Side-chain swaps in a nanobody against SecB

The starting design is a 117-residue nanobody modelled against the preprotein translocase subunit SecB from Bacillaceae. All structures and binding outcomes here come from computation, not experiment.

Target sequence: MSDIKSVLKFNDFLVEETIFKRNYVEAGDFDLEFDFNASAMLSETEDKAKLELTCILFDEDFNDGKAPFYMKTTIVGHFECENVSIQEFEFNAMAILLPYIRAFITSFTSQSGIPPVILPPINVFNYFKRENNNQN

Starting nanobody: QVQLQESGGGLVEAGGSLRLSCLGSGLISSLILMGWFRQAPGKEREFVASISQSGKSTNYADSVKGRFTISRDNAKNTVYLQMSSLKPEDTAVYYCAGLGVDGDYVWGQGTQVTVSS

A model of the two together, with the target as the first chain:
Amino acid sequence: MSDIKSVLKFNDFLVEETIFKRNYVEAGDFDLEFDFNASAMLSETEDKAKLELTCILFDEDFNDGKAPFYMKTTIVGHFECENVSIQEFEFNAMAILLPYIRAFITSFTSQSGIPPVILPPINVFNYFKRENNNQN
Amino acid sequence: QVQLQESGGGLVEAGGSLRLSCLGSGLISSLILMGWFRQAPGKEREFVASISQSGKSTNYADSVKGRFTISRDNAKNTVYLQMSSLKPEDTAVYYCAGLGVDGDYVWGQGTQVTVSS
């Protein structure tokens, strides 16, 4: 199989937006809900591109009051490319950006008064003893 | 450590339908993006469709949009490609692929789809 990543030159990335919200729920185990979404744009000459990569944690369960927090993070990666379709660019660029958004999420959550989120999870998030008494 | 195995390929008449399945040997829920690629004889491999871990976000190549549907069932550890209105140009080996959060790819062995006119 050809290496999907070989047609891109990664230049840099930035964190465009991070939203973090708390619920005050009882301690317990939560099935960590997460999803990744990507939005790709090619330049008119198709030699430059960017990918907006978004990770959302607890999107549905937070709105239902069933999750201890909600987090949405968007990063934007900038690339040079040649002869790639936008869909192939998206798959390849997402592969390159994943370690970066993963590290950001772990770092942010570790500093936010909850157990740090490490992706890929074991599909259980243990929310323990914090009860938010210390985070007023 | 996830391994992927495709099934459901075969010979079908133009205008017909097939459903491809991609079964994981480990939890495919650890793969944040899964998709289907295809390679026709003498051609480069091309993207067909992708689906996010939750199943809420999907993408399709323009050539299959409206005819193919990707879905996943994490409880059955399987990704599907429902192909409808098949054309002779859809003839290819179809590969299932997954992308882990660490940026590594996992590929299946492929299943042949042949569309007769």
């Amino acid at each position: 199989m050809s290496d999907i990543k070989s047609v891109l030159k990664f230049n840099d990335f930035l964190v465009e937006e991070t939203i973090f919200k708390r619920n005050y729920v009882e301690a317990g185990d939560f099935d960590l809900e997460f999803d990744f979404n990507a939005s790709a744009m090619l330049s008119e000459t198709e030699d430059k591109a960017k990918l907006e990569l978004t990770c959302i944690l607890f999107d549905e369960d937070f709105n239902d009051g069933k999750a201890p927090f909600y987090m949405k993070t968007t990063i934007v990666g900038h690339f040079e490319c040649e002869n790639v379709s936008i869909q192939e660019f998206e798959f390849n660029a997402m592969a390159i950006l994943l370690p970066y958004i993963r590290a950001f999420i772990t770092s942010f959550t570790s500093q936010s008064g909850i157990p740090p989120v490490i992706l890929p999870p074991i599909n259980v998030f243990n929310y323990f003893k914090r009860e938010n008494n210390n985070q007023n | 450590q996830v391994q992927l195995q495709e099934s459901g390929g075969g010979l079908v008449e133009a205008g017909g339908s097939l459903r491809l399945s991609c079964l994981g040997s480990g939890l495919i829920s650890s793969l944040i993006l899964m998709g289907w690629f295809r390679q026709a004889p003498g051609k480069e491999r091309e993207f067909v469709a992708s689906i996010s871990q939750s199943g809420k976000s999907t993408n399709y190549a323009d050539s299959v949009k409206g005819r193919f549907t990707i879905s996943r069932d994490n409880a059955k550890n399987t990704v599907y490609l429902q192909m409808s209105s098949l054309k002779p140009e859809d003839t290819a080996v179809y590969y299932c692929a997954g992308l882990g959060v660490d940026g590594d790819y996992v590929w299946g062995q492929g299943t042949q789809v042949t569309v007769s006119s």

Residues are numbered sequentially along each chain, not by an antibody scheme. The nanobody's CDR1 and CDR3 loops lie against the helical SecB surface around Phe91, Met94 and Leu98. CDR2 meets the target strand at Phe34 and Asp35, while the framework reaches SecB Gln87 and the N-terminus. Every swap is in the nanobody, and each mutant is made from and compared with the reference, the best design up to that point.

(1) Leu99Ile + Val101Met alters CDR3, where Leu99 contacts SecB Phe91, Met94, Ala95 and Leu98, and Val101 contacts SecB Arg102, Leu119 and Pro120. The predicted effect on binding is favorable, and both swaps enter the reference. Ile99 retains only Phe91 and Ala95, but Met101 adds target Phe36 and Leu98, and nanobody Asp102 gains a salt bridge to SecB Arg102. Methionine's longer reach may help, although neither swap is tested alone.

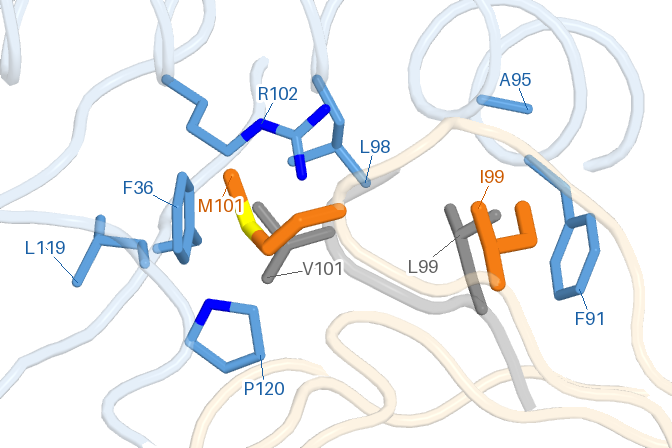
Leu99Ile + Val101Met near SecB Phe36, Phe91, Leu98 and Arg102, with old side chains gray, new ones orange and target residues blue. The close-ups each come from a single predicted structure, whose polar contacts are dashed; the description keeps to bonds found in a majority of the models.

(2) Ile32Phe + Gly35Met changes CDR1, where Ile32 rests on SecB Phe34, Phe36 and Leu98, and Gly35 grazes SecB Phe91. Predicted binding deteriorates sharply. Phe32 trades target Phe34 for Met94, and Met35 packs against Phe91, but nanobody Phe37 and Ile99 lose that ring and Leu33 loses Met94. The added bulk may displace neighboring side chains.

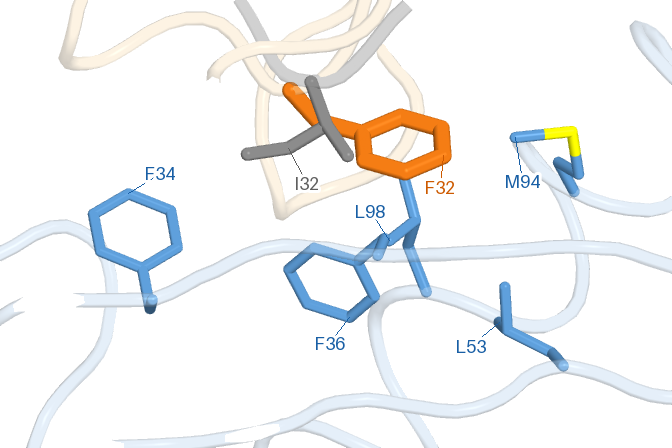
Ile32Phe beside SecB Phe34, Phe36, Met94 and Leu98.

(3) Leu33Asn + Asp102Glu replaces a CDR1 leucine lying on SecB Phe91 and Met94 and the CDR3 aspartate paired with SecB Arg102. Computed affinity holds about steady, and the reference stays. Asn33 touches the same residues and Glu102 keeps the salt bridge, which probably explains the tolerance.

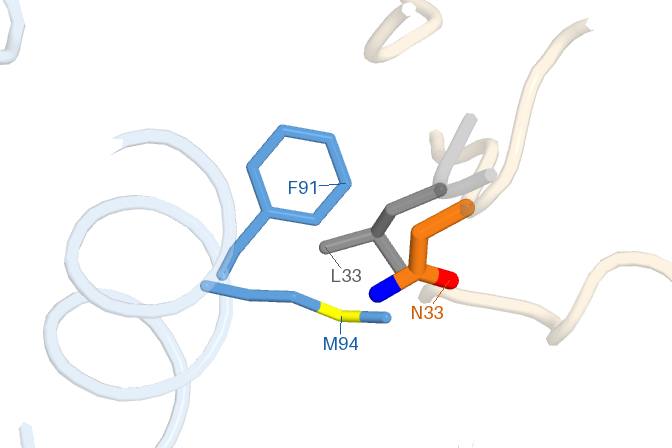
Leu33Asn beside SecB Phe91 and Met94.

(4) Gln53Arg + Ser54Asn falls in CDR2, where Gln53 leans on SecB Phe34 and Ser54 hydrogen-bonds to SecB Asp35. The predicted affinity exceeds that of the reference, and both swaps are carried forward. Arg53 still contacts Phe34, adding a hydrogen bond to its backbone and a salt bridge to Asp35. Asn54 both bonds to and packs against Asp35. A positive charge and extra hydrogen-bond donors plausibly suit this acidic stretch of strand.

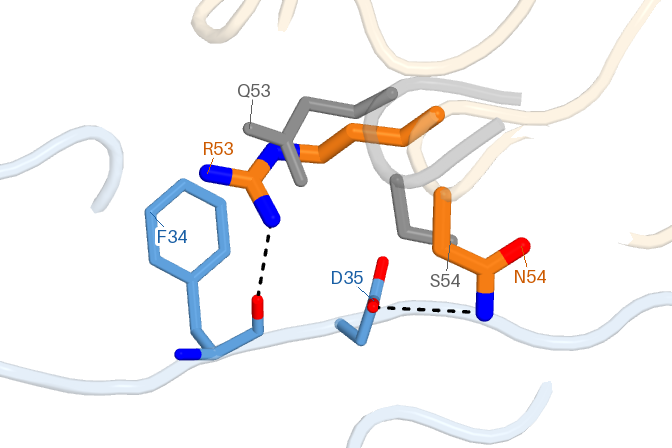
Gln53Arg + Ser54Asn beside SecB Phe34 and Asp35.

(5) Gly103Phe + Tyr105Phe alters CDR3, where Gly103 skims SecB Ala95 and Pro99, and Tyr105 contacts SecB Phe91 and Ala95 and hydrogen-bonds to Asn92. The model gives a large regression from the reference. No reliable pose emerges, so new contacts cannot be described. Position 105 loses its hydroxyl and position 103 gains a ring, but their effects cannot be separated.

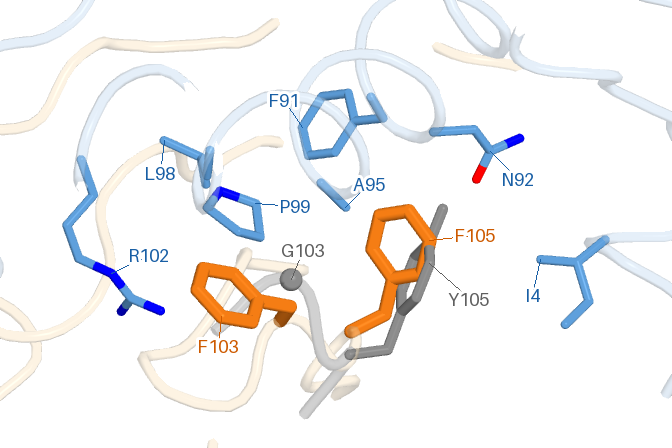
Gly103Phe + Tyr105Phe near SecB Phe91, Asn92, Ala95 and Pro99.

(6) Gly100Gln + Tyr105Ile replaces the same tyrosine and a CDR3 glycine that only brushes SecB Leu98. The computed call is favorable, and this mutant becomes the reference. Gln100 remains marginal to the interface. Ile105 gives up the Asn92 bond but contacts target Ile4, Phe91 and Ala95, while nanobody Ile99 regains Leu98. That hydrogen bond is evidently dispensable, and a branched aliphatic chain may fit this nonpolar patch better.

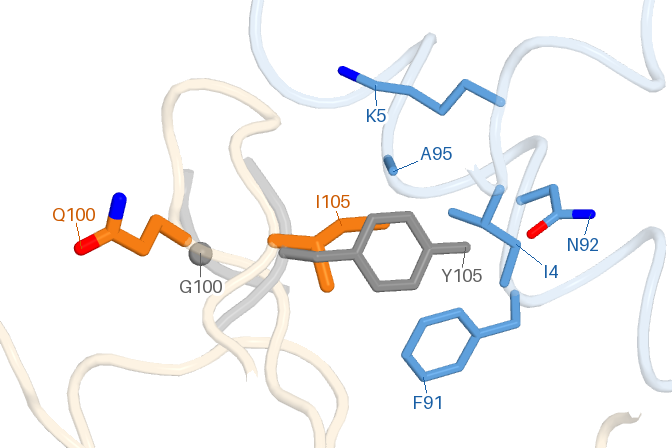
Gly100Gln + Tyr105Ile near SecB Ile4, Phe91, Asn92 and Ala95.

(7) Arg53Tyr + Ile99Leu removes the arginine bonded to SecB Phe34 and Asp35, and the isoleucine now touching SecB Phe91, Met94, Ala95 and Leu98. Binding is expected to deteriorate greatly, so neither swap is kept. Tyr53 only packs on Phe34, Leu99 misses Phe91, and nanobody Leu33, Arg45 and Asn54 also shed contacts. Both the lost charge pair and the looser packing could contribute.

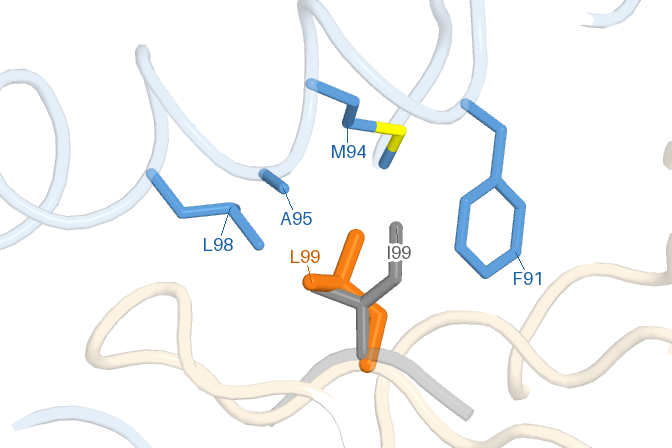
Ile99Leu beside SecB Phe91, Met94, Ala95 and Leu98.

(8) Gly35Ser + Ser50Tyr enlarges a CDR1 and a CDR2 residue, each scarcely touching SecB Phe91. Predicted affinity declines, leaving the reference in place. Ser35 packs against Phe91, Tyr50 hydrogen-bonds to SecB Glu90, and nanobody Lys56 pairs with SecB Glu60. These added contacts do not explain the decline.

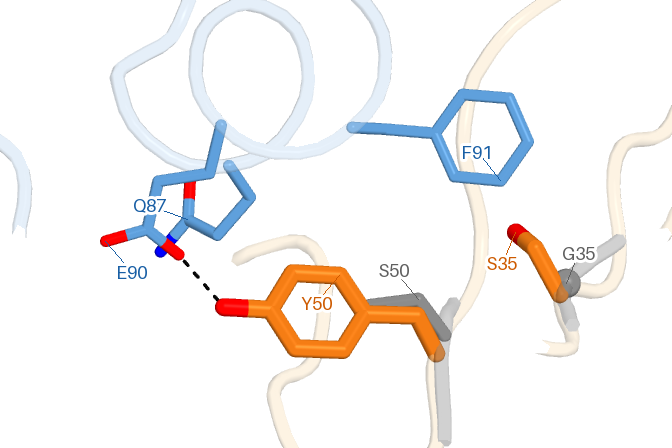
Gly35Ser + Ser50Tyr near SecB Gln87, Glu90 and Phe91.

(9) Ile32Val + Gly103Tyr changes the CDR1 residue on SecB Phe36 and Leu98, and the glycine whose backbone now bonds to SecB Lys5. The modelled affinity trails that of the reference by a wide margin. Val32 keeps its partners, and Tyr103 keeps the bond while adding target Ile96 and Pro99. However, nanobody Asn59 and Tyr60 lose contacts with SecB Gln87, suggesting that the ring shifts the whole binder.

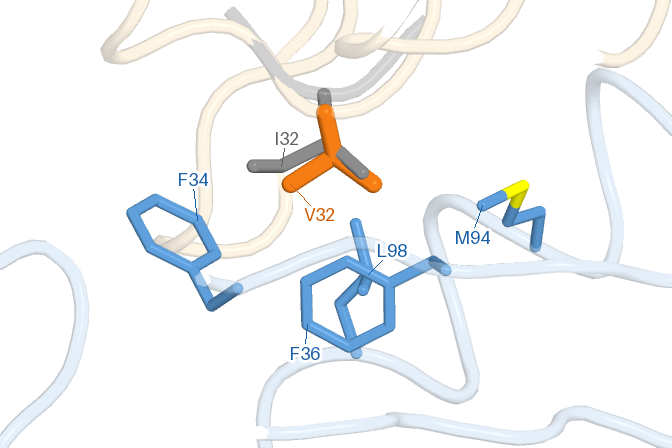
Ile32Val beside SecB Phe34, Phe36, Met94 and Leu98.

(10) Ile32Val + Met101Leu shortens two residues that share SecB Phe36 and Leu98, with Met101 also reaching SecB Arg102, Leu119 and Pro120. The prediction is a regression from the reference. Val32 again keeps its partners, whereas Leu101 gains target Phe34 but loses Leu98 and Arg102. The shorter pair may fill this surface less completely.

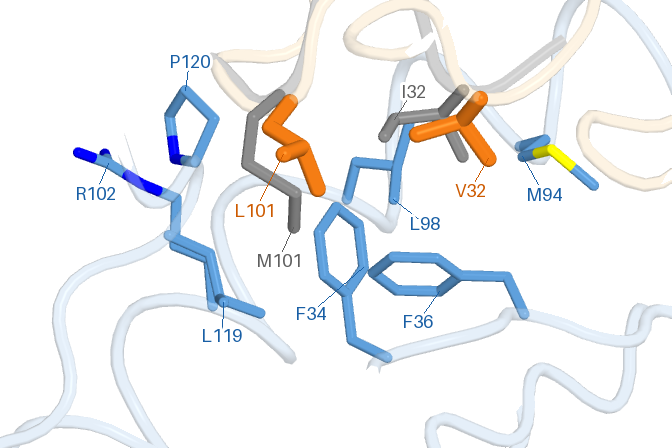
Ile32Val + Met101Leu near SecB Phe36, Leu98, Arg102 and Leu119.

(11) Met34Gly + Asp102Pro replaces a CDR1 residue at the fringe of SecB Phe91 and a CDR3 residue now just brushing SecB Pro99. The predicted effect is strongly unfavorable. Gly34 has no stable target contact, Pro102 meets SecB Arg102, and framework Phe37 and Trp107 lose SecB Ile4. Position 34 usually points into a nanobody's core, so glycine may loosen the fold, while proline may distort CDR3.

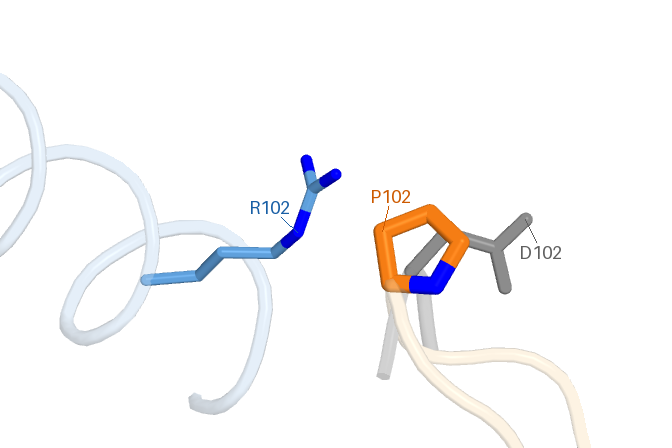
Asp102Pro beside SecB Arg102.

(12) Arg53Trp + Met101Leu replaces the arginine paired with SecB Asp35 and the methionine spanning SecB Phe36 to Pro120. Modelled binding deteriorates markedly. Trp53 retains only the packing on target Phe34. Leu101 gains a backbone bond to SecB Arg102 but loses Leu98, Leu119 and Pro120, and nanobody Ile99 loses Met94 and Leu98. Polar and nonpolar anchoring both appear to suffer.

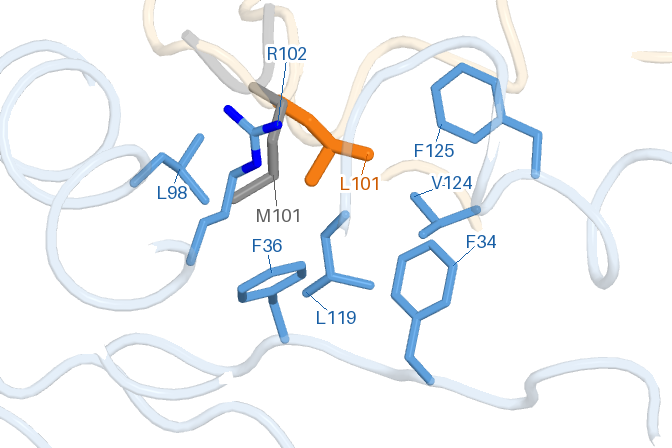
Met101Leu near SecB Phe36, Leu98, Arg102 and Leu119.

(13) Arg53Tyr + Asp102Ile changes the same arginine and the aspartate at the edge of SecB Pro99. Computed affinity declines, and the reference stands. Ile102 remains peripheral. Tyr53 contacts target Phe34, and nanobody Ser52 and the backbones of Tyr53 and Asn54 bond to SecB Asp35. These neutral hydrogen bonds apparently do not make up for the salt bridge.

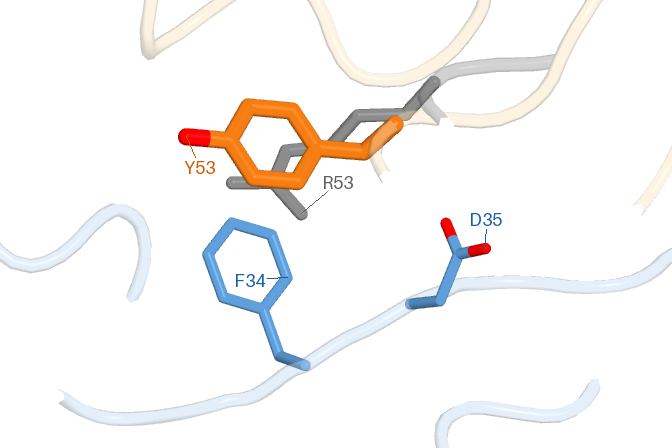
Arg53Tyr beside SecB Phe34 and Asp35.

(14) Arg53Leu + Ile105Leu puts leucine in place of the Asp35-binding arginine and the isoleucine on SecB Ile4, Phe91 and Ala95. The predicted affinity falls short of the reference. Leu53 touches target Phe34 without polar bonds, and Leu105 only grazes Phe91 and Ala95. Since leucine and isoleucine are the same size, branching may matter at position 105.

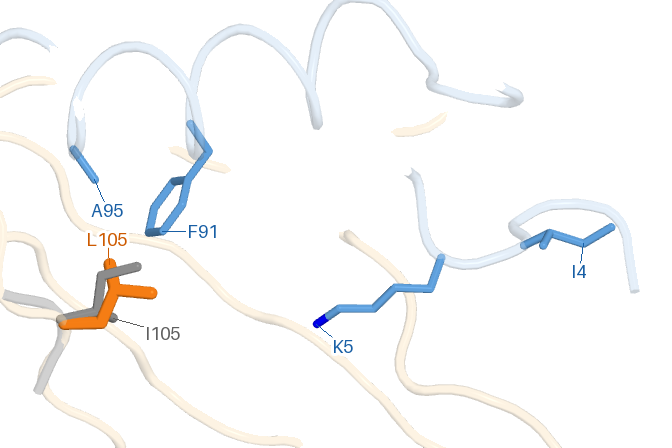
Ile105Leu near SecB Ile4, Lys5, Phe91 and Ala95.

(15) Met101Ile + Gly103Tyr alters the methionine between SecB Phe36 and Pro120 and the glycine bonded to SecB Lys5. The computed result is a large step back from the reference. Ile101 keeps all of methionine's partners, and Tyr103 keeps the bond and adds target Pro99. Nanobody Phe47, Asn54 and Asn59 lose contacts with SecB Glu88, Asp35 and Gln87, respectively. As in mutant 9, a ring at 103 may disturb distant packing.

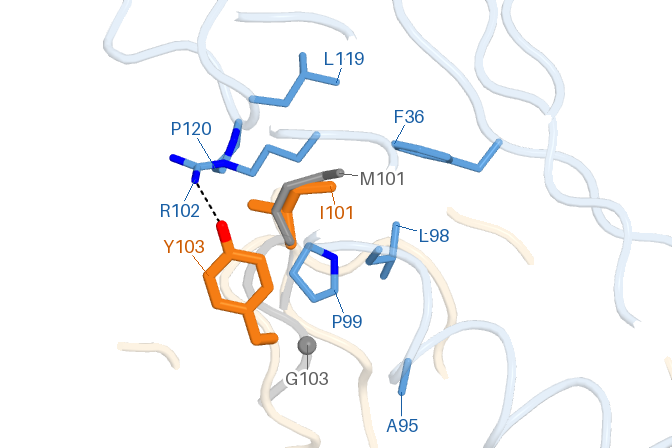
Met101Ile + Gly103Tyr near SecB Phe36, Leu98, Pro99 and Arg102.

(16) Arg53Ser + Ile105Ala trims the side chains that engage SecB Phe34 and Asp35, and SecB Ile4, Phe91 and Ala95. The predicted call is strongly unfavorable. Neither new residue holds a steady target contact, and nanobody Phe37, Arg45 and Ile99 lose SecB Ile4, Met1 and Met94, respectively. Both replacements are probably too short to reach.

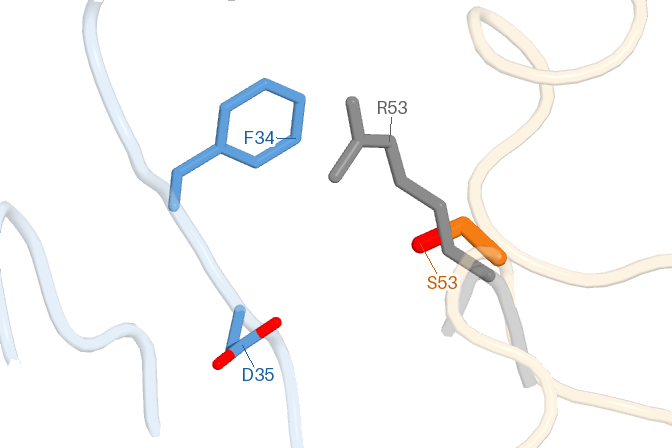
Arg53Ser near SecB Phe34 and Asp35.

The best design overall is mutant 6, carrying Gln53Arg + Ser54Asn + Leu99Ile + Gly100Gln + Val101Met + Tyr105Ile. It has a confidently modelled interface and is predicted to bind far better than the starting design.

Final nanobody: QVQLQESGGGLVEAGGSLRLSCLGSGLISSLILMGWFRQAPGKEREFVASISRNGKSTNYADSVKGRFTISRDNAKNTVYLQMSSLKPEDTAVYYCAGIQMDGDIVWGQGTQVTVSS

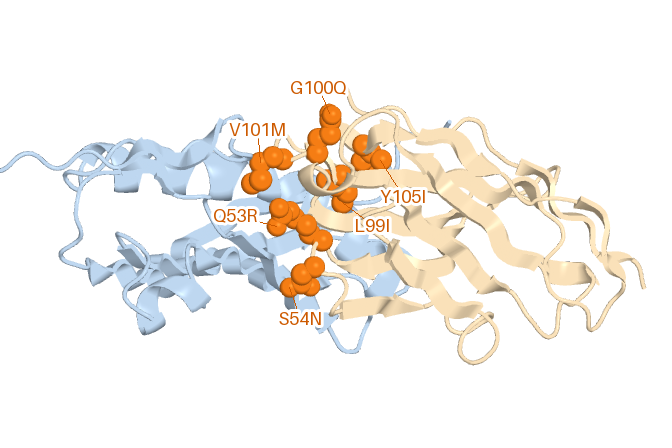
The final complex, with SecB pale blue, the nanobody pale orange and side chains that differ from the start as orange spheres.

Against this target, the predictions favor nonpolar packing on the helical surface, flanked by polar contacts. Nanobody Ile99 and Ile105 supply branched chains around SecB Phe91 and Ala95, while Ile32 and the long, flexible Met101 cover SecB Phe36 and Leu98. At the target strand, the preference is for a long, positive Arg53, with Asn54 as a further donor to Asp35. Framework Phe37, Arg45 and Trp107 hold the target's N-terminus, and Phe47, Asn59 and Tyr60 meet SecB Gln87.

The predictions disfavor uncharged replacements for Arg53, aromatic rings at Gly103, larger residues at Gly35, and leucine or alanine in place of Ile105. Removing the Met34 side chain alongside a proline at 102 also fares badly, whereas Asn33 with Glu102 is tolerated. Because all swaps come in pairs, these preferences for individual positions remain inferences.